# A nanobody interface with 6-carboxy-5,6,7,8-tetrahydropterin synthase

Target, 6-carboxy-5,6,7,8-tetrahydropterin synthase from Pseudomonadota: MITLSKTFTIEAAHYLPERPNPHGHSYEVEVWVKGDENSDYVIGEAKFDQKASAVVSQLDHRVLNDVIPVPTTENIARWIWNNLESELSLFKVVVRRPTIKMACEYYGGNYGIRGYAFTQPK

Starting binder, a 117-residue nanobody (VHH): EVQLVESGGGLVQPGGSLRLSCAASGGTSSSIVDGWFRQAPGKEREFVAAIIASRGRTAYADSVKGRFTISADNSKNTAYLQMNSLKPEDTAVYYCAKGNDVKWIDWGQGTLVTVSS

Computed backbone of the complex, before any changes:
């Protein structure tokens, strides 16, 4: 298995149930795609950038609660995965919080998308 | 498909109160989060409040914290927004929404709240 990744920076705020005040953060987002190890390349750079940036940029300069009801680092990763999986052969999504040196790596799964799976975008 | 209908909007004086309701009809939703949003003229829609009733958890935007209270009555499939100490800046169309942890799924059509002398 061969993988290729692209990294983005976003600036966003969120309100979480456990925290009374908004938190504005810099996030580093990595999108990792997989390909056939027998291929000359995984995906064209322009196509990868276009697809990944079109989704990740929707979170930039936002109050994340506008799009993600519970905007934890984990759910940000899940949201990005859910919005890219039909366009890219994803390996993982990484959401990093550099100021506190914390990251979430999401490899896909059954959790956090149950409502999404039954209620397709209109 | 679940349909959400807001009610309780209207005209109110500054310092007054209103209670908005969001009733769900037309099916059963797998949603775990109820939310309220608002959109003032010429502005983007913004988050106001959310509740995860099964987890006993709420979140509020700073602009409404301490004045607005979100609640839910699962037996009536209804969410509420109690709005106290209303200000002219609270004038907007208020929308309810239902979602899971990751995505807002269903949206209401909106109810107008006008705070004016």
């Amino acid at each position: 298995m061969i993988t290729l990744s692209k990294t983005f920076t976003i600036e966003a705020a969120h309100y979480l149930p456990e925290r009374p005040n908004p938190h504005g953060h810099s996030y580093e987002v990595e999108v990792w795609v997989k390909g056939d190890e027998n291929s000359d390349y995984v995906i064209g750079e322009a196509k990868f950038d276009q697809k990944a940036s079109a989704v990740v940029s929707q979170l930039d300069h936002r109050v994340l609660n506008d799009v993600i009801p519970v905007p934890t680092t984990e759910n940000i990763a899940r949201w990005i995965w859910n919005n890219l999986e039909s366009e890219l052969s994803l390996f993982k999504v990484v959401v990093r919080r550099p100021t506190i040196k914390m990251a979430c790596e999401y490899y896909g799964g059954n959790y956090g998308i149950r409502g999404y799976a039954f209620t397709q975008p209109k | 498909e679940v349909q959400l209908v807001e009610s309780g909007g209207g005209l109110v004086q500054p310092g007054g109160s209103l209670r908005l309701s969001c009733a769900a009809s037309g099916g059963t939703s797998s949603s775990i989060v109820d939310g309220w949003f608002r959109q003032a003229p010429g502005k983007e829609r913004e988050f106001v409040a959310a509740i995860i009733a099964s987890r006993g958890r709420t979140a509020y935007a700073d602009s409404v914290k301490g004045r607005f209270t979100i609640s839910a009555d699962n037996s009536k499939n209804t969410a509420y927004l109690q709005m106290n100490s209303l200000k002219p800046e609270d004038t907007a169309v208020y929308y309810c929404a239902k979602g899971n942890d990751v995505k807002w799924i269903d949206w209401g059509q909106g109810t107008l709240v006008t705070v004016s002398s």

Numbering runs sequentially along each chain and follows no antibody scheme. All structures and binding outcomes here are computational estimates, with no experimental measurement behind them.

The starting site spans the target loop around Tyr15 and Pro17, the stretch from Asn65 to Val70, and a helix bearing Asn75, Arg78 and Trp79. The binder's CDR2 lies against the loop, while framework residues meet target Tyr15, Asn65 and Asp66. Val33 of CDR1 rests on target Pro69, and CDR3 covers the Asn65 stretch and the helix.

## CDR1, CDR2 and the target's Tyr15 loop

In step 1, Ser30Asn + Ser31Arg + Ser54Asp is predicted to bind better than the start. Binder Ser30 grazes target Gly115 beforehand, and none of the new residues holds a steady contact. The contacts do not explain the gain, and no single edit can be credited. All three carry forward in the running best.

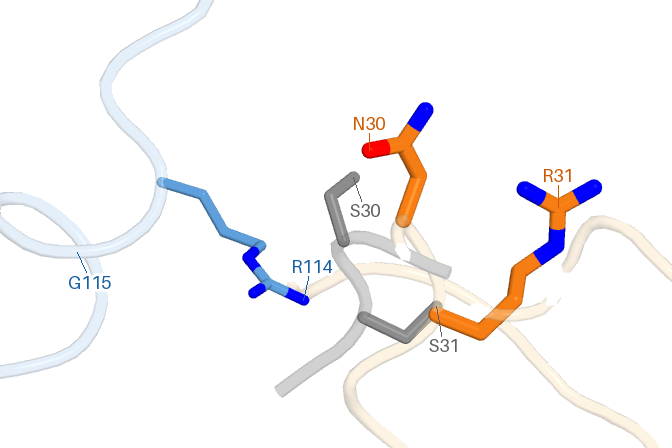
Ser30Asn + Ser31Arg near target Arg114 and Gly115, with old side chains in gray, new ones in orange and target residues in blue. Throughout, dashed lines are the polar contacts of just the one model drawn; the text follows the consensus of the predictions, so the two can differ.

In step 2, Thr58Val leaves predicted binding about the same and is not kept. This CDR2 residue only brushes target Leu16 and Pro17 in either form, which may be why trading a hydroxyl for a methyl matters little.

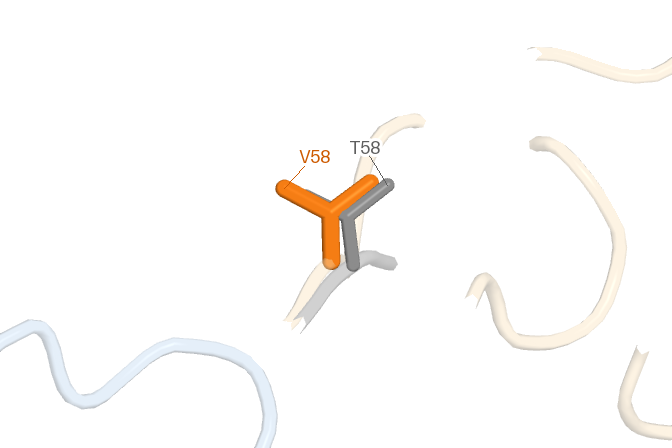
Thr58Val, with no target residue close enough to be drawn.

In step 3, Ala59Val is computed to be favorable and joins the running best. Alanine at this CDR2 position contacts target Tyr15, whereas valine also reaches Leu16 and Pro17. Its added methyl groups probably fit more snugly against this largely nonpolar loop.

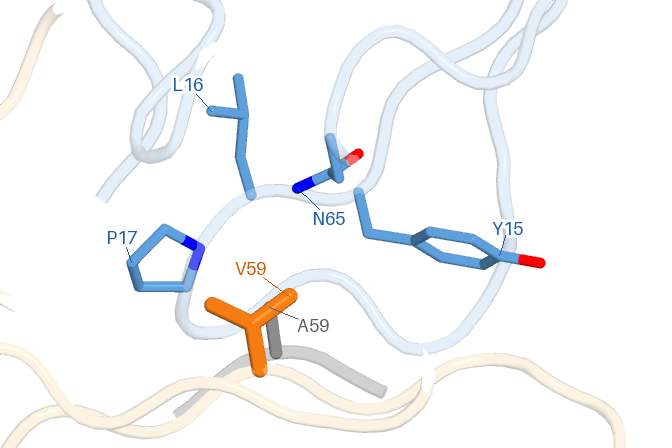
Ala59Val beside target Tyr15, Leu16, Pro17 and Asn65.

## CDR2 and CDR3 around target Val70

In step 4, Thr58Ser + Asp101Leu + Trp104Phe is far less likely to bind, by the model, and is discarded. In the running best, CDR3 Asp101 shares a backbone hydrogen bond with target Val70. Binder Trp104 lies against target Val67 and Pro69 and hydrogen bonds to the Asn65 backbone. The variant cannot be placed reliably, so its contacts are unknown. Phenylalanine lacks the indole NH needed for the bond to Asn65, a plausible cause that this step does not isolate.

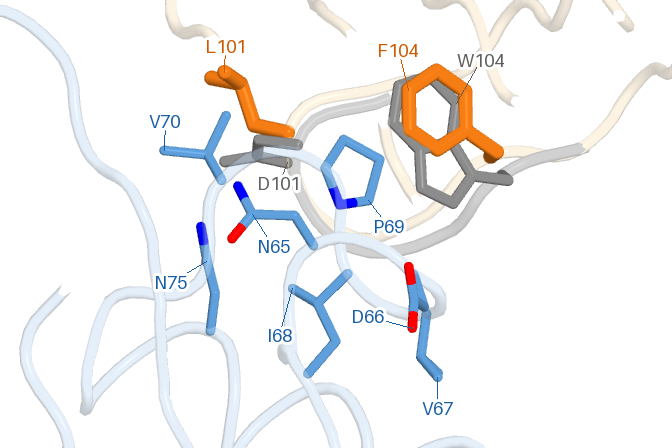
Asp101Leu + Trp104Phe laid onto the earlier design's pose, with target Asn65 through Val70 and Asn75.

In step 5, the predicted effect of Arg57Leu + Asp101Asn + Val102Ser is negative, and the running best stands. Binder Leu57 keeps the contact with target Pro17, and Asn101 adds a hydrogen bond to target Asn75. However, binder Val102 sits firmly against target Asn75, Arg78 and Trp79, while serine only skims the area. Losing nonpolar contact with the helix is the likeliest cost.

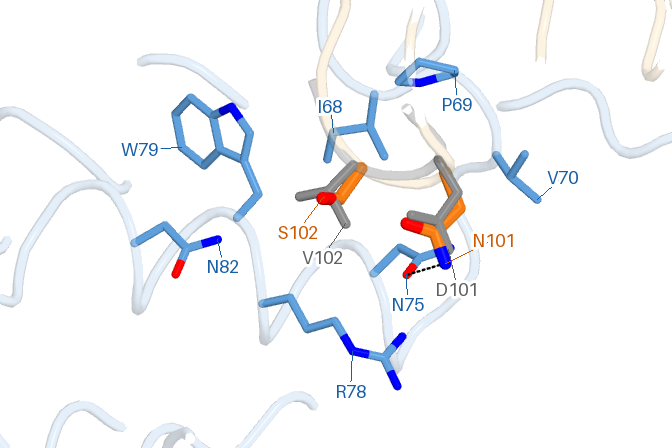
Asp101Asn + Val102Ser near target Val70, Asn75, Arg78 and Trp79.

In step 6, Asp54Ser + Val59Ala + Asp101Glu is predicted to bind worse and is dropped. Binder Ala59 gives up target Leu16, and Glu101 keeps its backbone bond to target Val70 but loses the one to Asn75. Binder Ile52 also loses its hold on target Val70. Reversing step 3 probably contributes, although the other edits may share the cost.

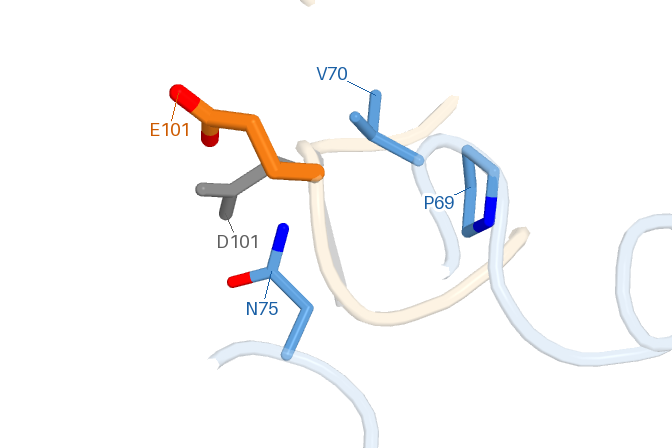
Asp101Glu beside target Pro69, Val70 and Asn75.

In step 7, Arg57Tyr + Lys103Thr is more likely to bind, by the model, and becomes the running best. CDR2 Tyr57 retains arginine's contact with target Pro17 and adds Val70, both suitable partners for an aromatic ring. CDR3 Thr103, like the lysine, touches the target only lightly. Elsewhere, binder Asn100 now meets target Gly112 and hydrogen bonds to its backbone, and binder Asp62 regains target Tyr15, while binder Ile52 eases away from target Val70. Either the ring or a resettled CDR3 could account for the gain.

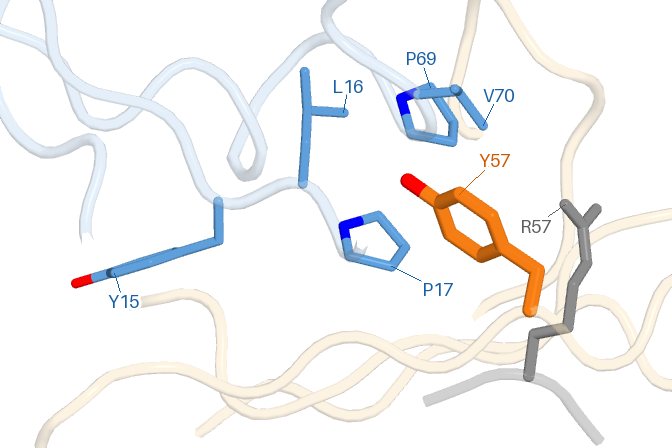
Arg57Tyr with target Tyr15, Leu16, Pro17, Pro69 and Val70.

## The binder loops around target Pro69 and Gly112

In step 8, Asn100Tyr + Thr103Gly is computed to be unfavorable and is not kept. Binder Tyr100 preserves the bond to target Gly112 and also reaches Ile113. Position 103 stays marginal, but binder Ile105 loses target Arg114. Glycine may make CDR3 too flexible, or the bulky tyrosine may shift it.

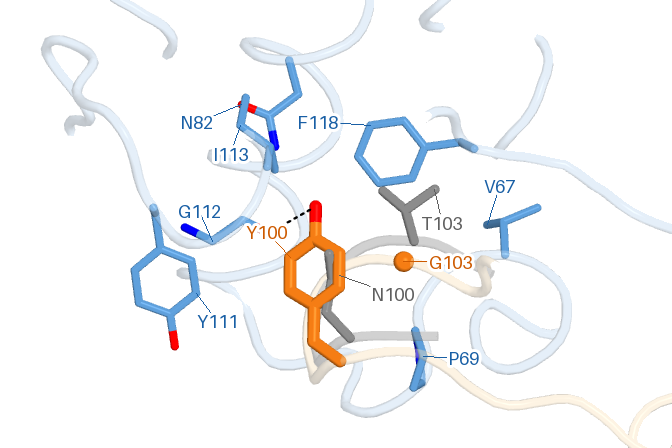
Asn100Tyr + Thr103Gly near target Val67, Pro69, Gly112, Ile113 and Phe118.

In step 9, Trp104Ser is predicted to bind far worse and is rejected. No reliable bound arrangement emerges. Serine is presumably too small to cover target Val67 and Pro69 or to reach the Asn65 backbone as the indole does. Because the edit is made alone, it shows that the modelled interface depends on binder Trp104.

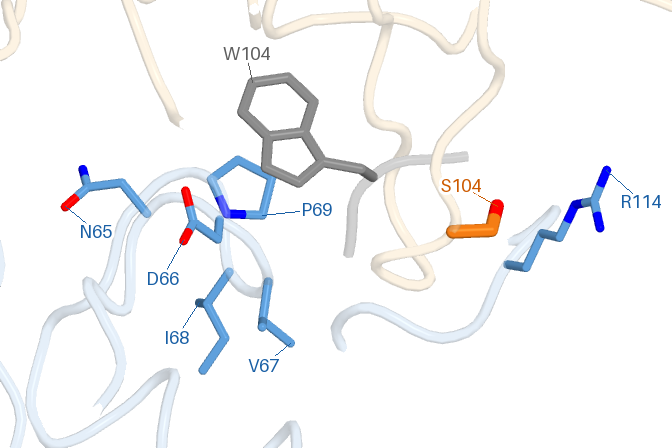
Trp104Ser laid onto the earlier design's pose, with target Asn65 through Pro69 and Arg114.

In step 10, the predicted effect of Arg55Tyr + Val102Ile + Trp104Val is strongly negative, and none of the edits is kept. Beforehand, CDR2 Arg55 merely grazes target Gln120 and Lys122, whereas binder Val102 contacts the helix along with target Tyr111 and Gly112. The variant has no dependable placement. Given step 9, removing the tryptophan could suffice, even with a nonpolar replacement.

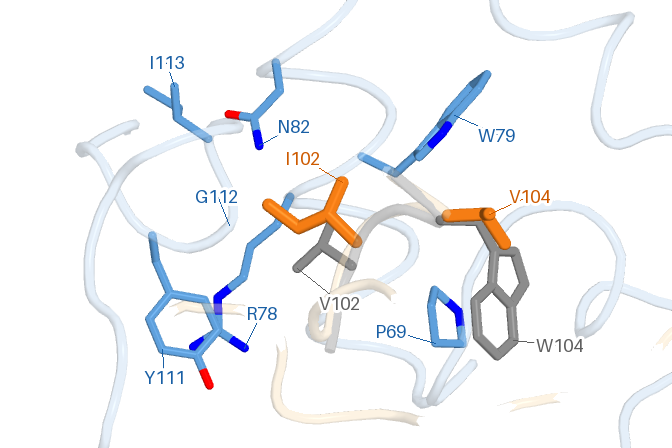
Val102Ile + Trp104Val laid onto the earlier design's pose, near target Pro69, Arg78, Trp79, Tyr111 and Gly112.

In step 11, Tyr57Trp + Val59Met + Asn100Asp is less likely to bind, by the model, and is set aside. Binder Met59 adds target Pro17, but Trp57 loses target Val70, and Asp100 no longer engages target Gly112. Binder Val102 also parts from target Tyr111 and Gly112, and binder Asp62 from target Tyr15. Release of the Gly112 loop is one likely cost, and the larger CDR2 side chains may be another.

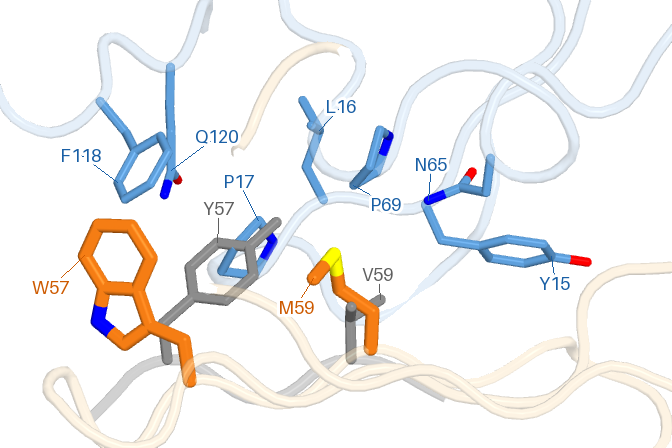
Tyr57Trp + Val59Met near target Tyr15, Leu16, Pro17, Asn65 and Pro69.

In step 12, Ile52Pro + Asp101Pro + Ile105Leu is computed to be roughly neutral, so the running best stays. Binder Pro101 keeps the backbone bond to target Val70, presumably through its carbonyl, since proline has no amide hydrogen. Binder Pro52 gains firmer contact with target Val70 as Tyr57 loses it. The hydrogen bonds to target Tyr111 and Gly112 disappear, as do contacts with Leu16 and Arg114. These interactions appear to be dispensable or offset, and position 101 evidently does not require an acid.

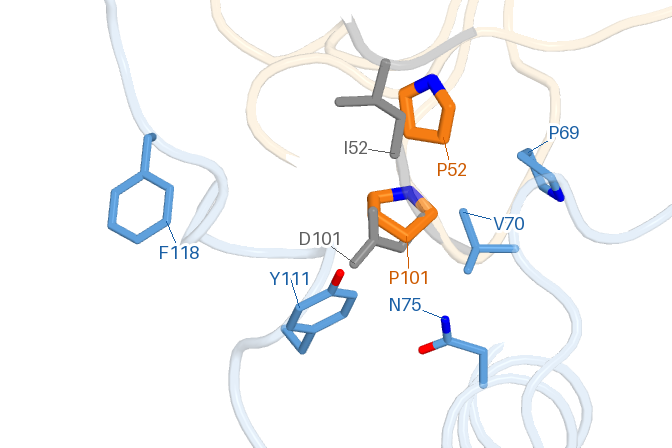
Ile52Pro + Asp101Pro with target Pro69, Val70, Asn75, Tyr111 and Phe118.

In step 13, Val33Met + Val102Ile is predicted to bind worse and is dropped. CDR1 Met33 reaches target Val70 as well as Pro69. Binder Ile102 keeps target Arg78 and Trp79 but loses Asn75, Tyr111 and Gly112. Binder Asn100 and Ile105 also detach from target Gly112 and Arg114, respectively. Isoleucine may be too large for the space between helix and loop, though methionine could also displace the binder.

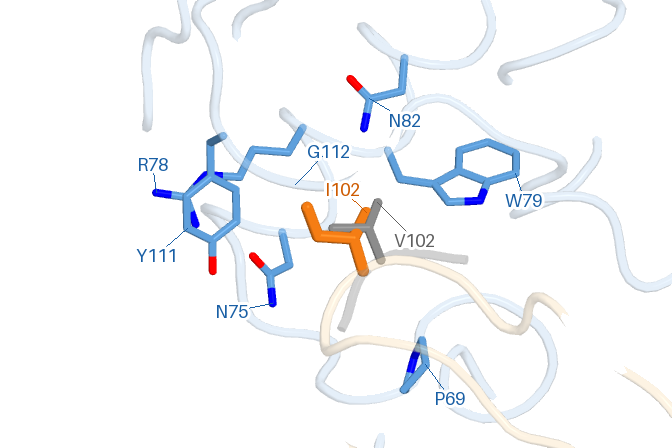
Val102Ile among target Asn75, Arg78, Trp79, Tyr111 and Gly112.

## The rim and the target's C-terminal segment

In step 14, Asp54Glu makes essentially no difference to predicted binding and is not adopted. CDR2 Asp54 brushes target Lys122, while glutamate has no lasting partner. That brief encounter of opposite charges seems to contribute little.

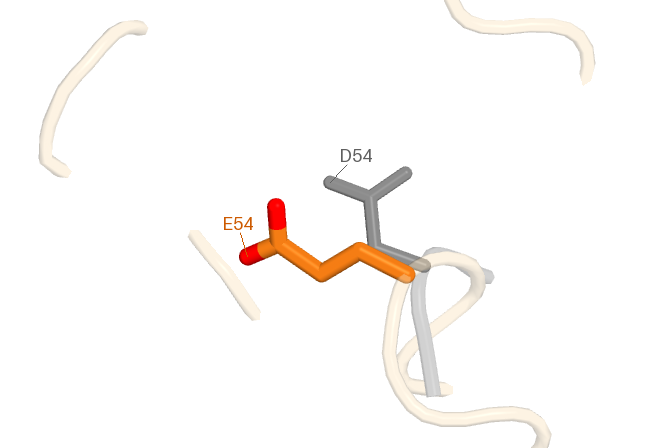
Asp54Glu, with no target residue near enough to be shown.

In step 15, Asn30His is about as likely to bind as the running best, by the model, and is not kept. CDR1 Asn30 skims target Arg114 through Ala117, and histidine makes no steady contact, which suggests a peripheral position.

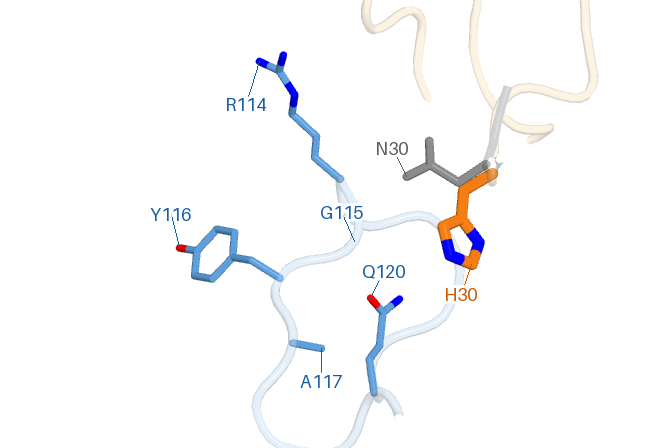
Asn30His near target Arg114, Gly115, Tyr116, Ala117 and Gln120.

In step 16, Asn30Asp + Tyr57Phe + Thr103Gly is computed to be strongly unfavorable and is discarded. Binder Phe57 retains target Pro17 and Val70, and positions 30 and 103 remain marginal. Binder Ile105 gains target Tyr116, but binder Asn100 and Val102 both lose target Gly112. As in step 8, glycine may loosen CDR3, although the new charge at 30 or the missing hydroxyl at 57 could also matter.

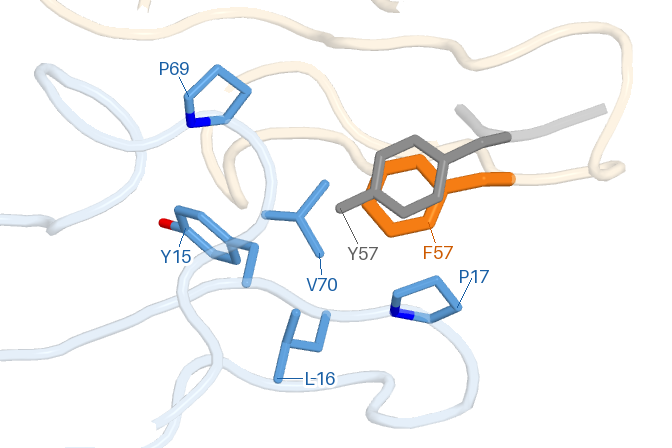
Tyr57Phe with target Tyr15, Leu16, Pro17, Pro69 and Val70.

In step 17, Asp101Phe + Val102Pro is predicted to bind far worse, and the running best holds. The original pair ties CDR3 to target Val70, the helix and Tyr111, whereas the variant cannot be positioned with confidence. Proline at 102 may distort the backbone, or phenylalanine at 101 may crowd the site.

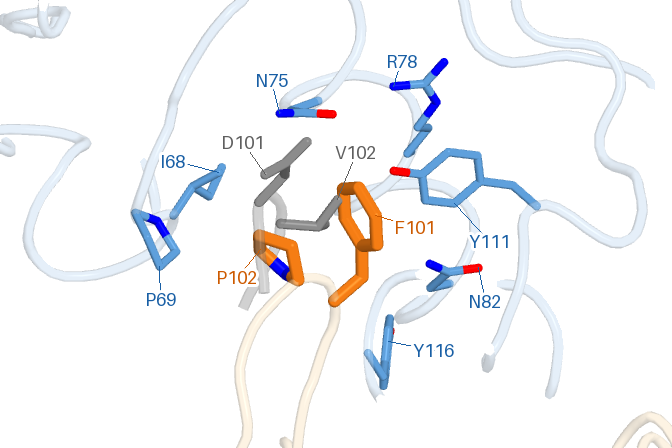
Asp101Phe + Val102Pro laid onto the earlier design's pose, near target Pro69, Asn75, Arg78 and Tyr111.

In step 18, the predicted effect of Asp54Gln is about neutral, and aspartate stays. Glutamine gives up both the charge and the faint contact with target Lys122. Together with step 14, this suggests that neither is important.

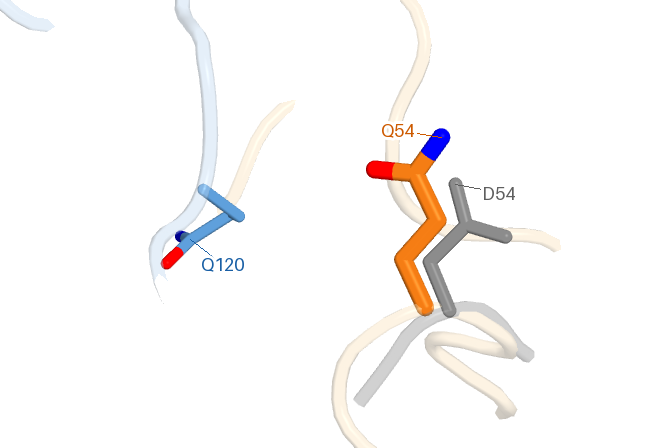
Asp54Gln near target Gln120.

In step 19, Asn100Glu is less likely to bind, by the model, and is not kept. Glutamate loses asparagine's contact and hydrogen bond with target Gly112 and only grazes Pro69. Binder Asp101 loses its bond to target Tyr111, and binder Val102 leaves target Tyr111 and Gly112. Both acids tried at position 100 lose Gly112, whereas asparagine and tyrosine retain it, so this target backbone may prefer a neutral hydrogen bond donor.

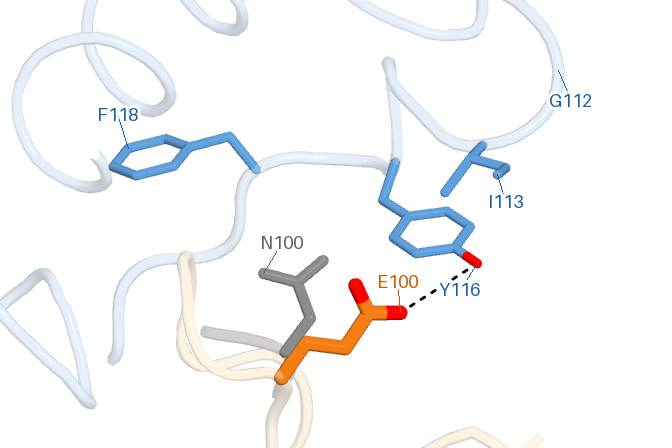
Asn100Glu near target Gly112, Ile113, Tyr116 and Phe118.

## The whole interface

The overall best design is the one from step 7: EVQLVESGGGLVQPGGSLRLSCAASGGTSNRIVDGWFRQAPGKEREFVAAIIADRGYTVYADSVKGRFTISADNSKNTAYLQMNSLKPEDTAVYYCAKGNDVTWIDWGQGTLVTVSS

It carries Ser30Asn + Ser31Arg + Ser54Asp + Arg57Tyr + Ala59Val + Lys103Thr. It is predicted to bind far better than the start, and its interface is modelled with confidence.

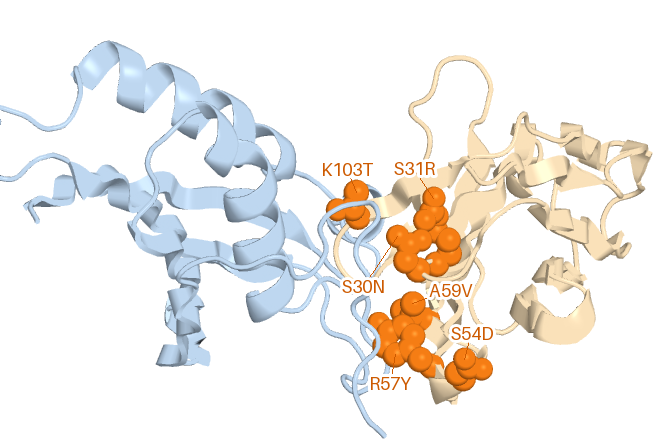
The whole final complex, with the target in pale blue, the binder in pale orange and side chains that differ from the start as orange spheres.

The predictions favor a binder that covers the target's nonpolar patches and hydrogen bonds to its exposed backbone. In CDR3, that means tryptophan at 104 for target Asn65, Val67 and Pro69, a compact valine at 102 against the helix, and neutral asparagine at 100 for target Gly112. Position 101 bonds to target Val70 through its backbone, and both aspartate and, in one combination, proline serve there.

In CDR2, the predictions favor valine at 59 against the target's Tyr15 loop, and tyrosine at 57 across target Pro17 and Val70, the latter supported only together with threonine at 103. Binder Val33 and framework Phe37, Phe47, Ala61 and Asp62 complete the surface, though none is tested alone. Positions 30, 54 and 58 tolerate the single edits tried.

The clearest changes to avoid, by the model, are removing binder Trp104 and placing an acid at 100. Replacing Val102, putting glycine at 103 and putting a large nonpolar residue at 101 also look unfavorable, but that evidence comes only from combined edits.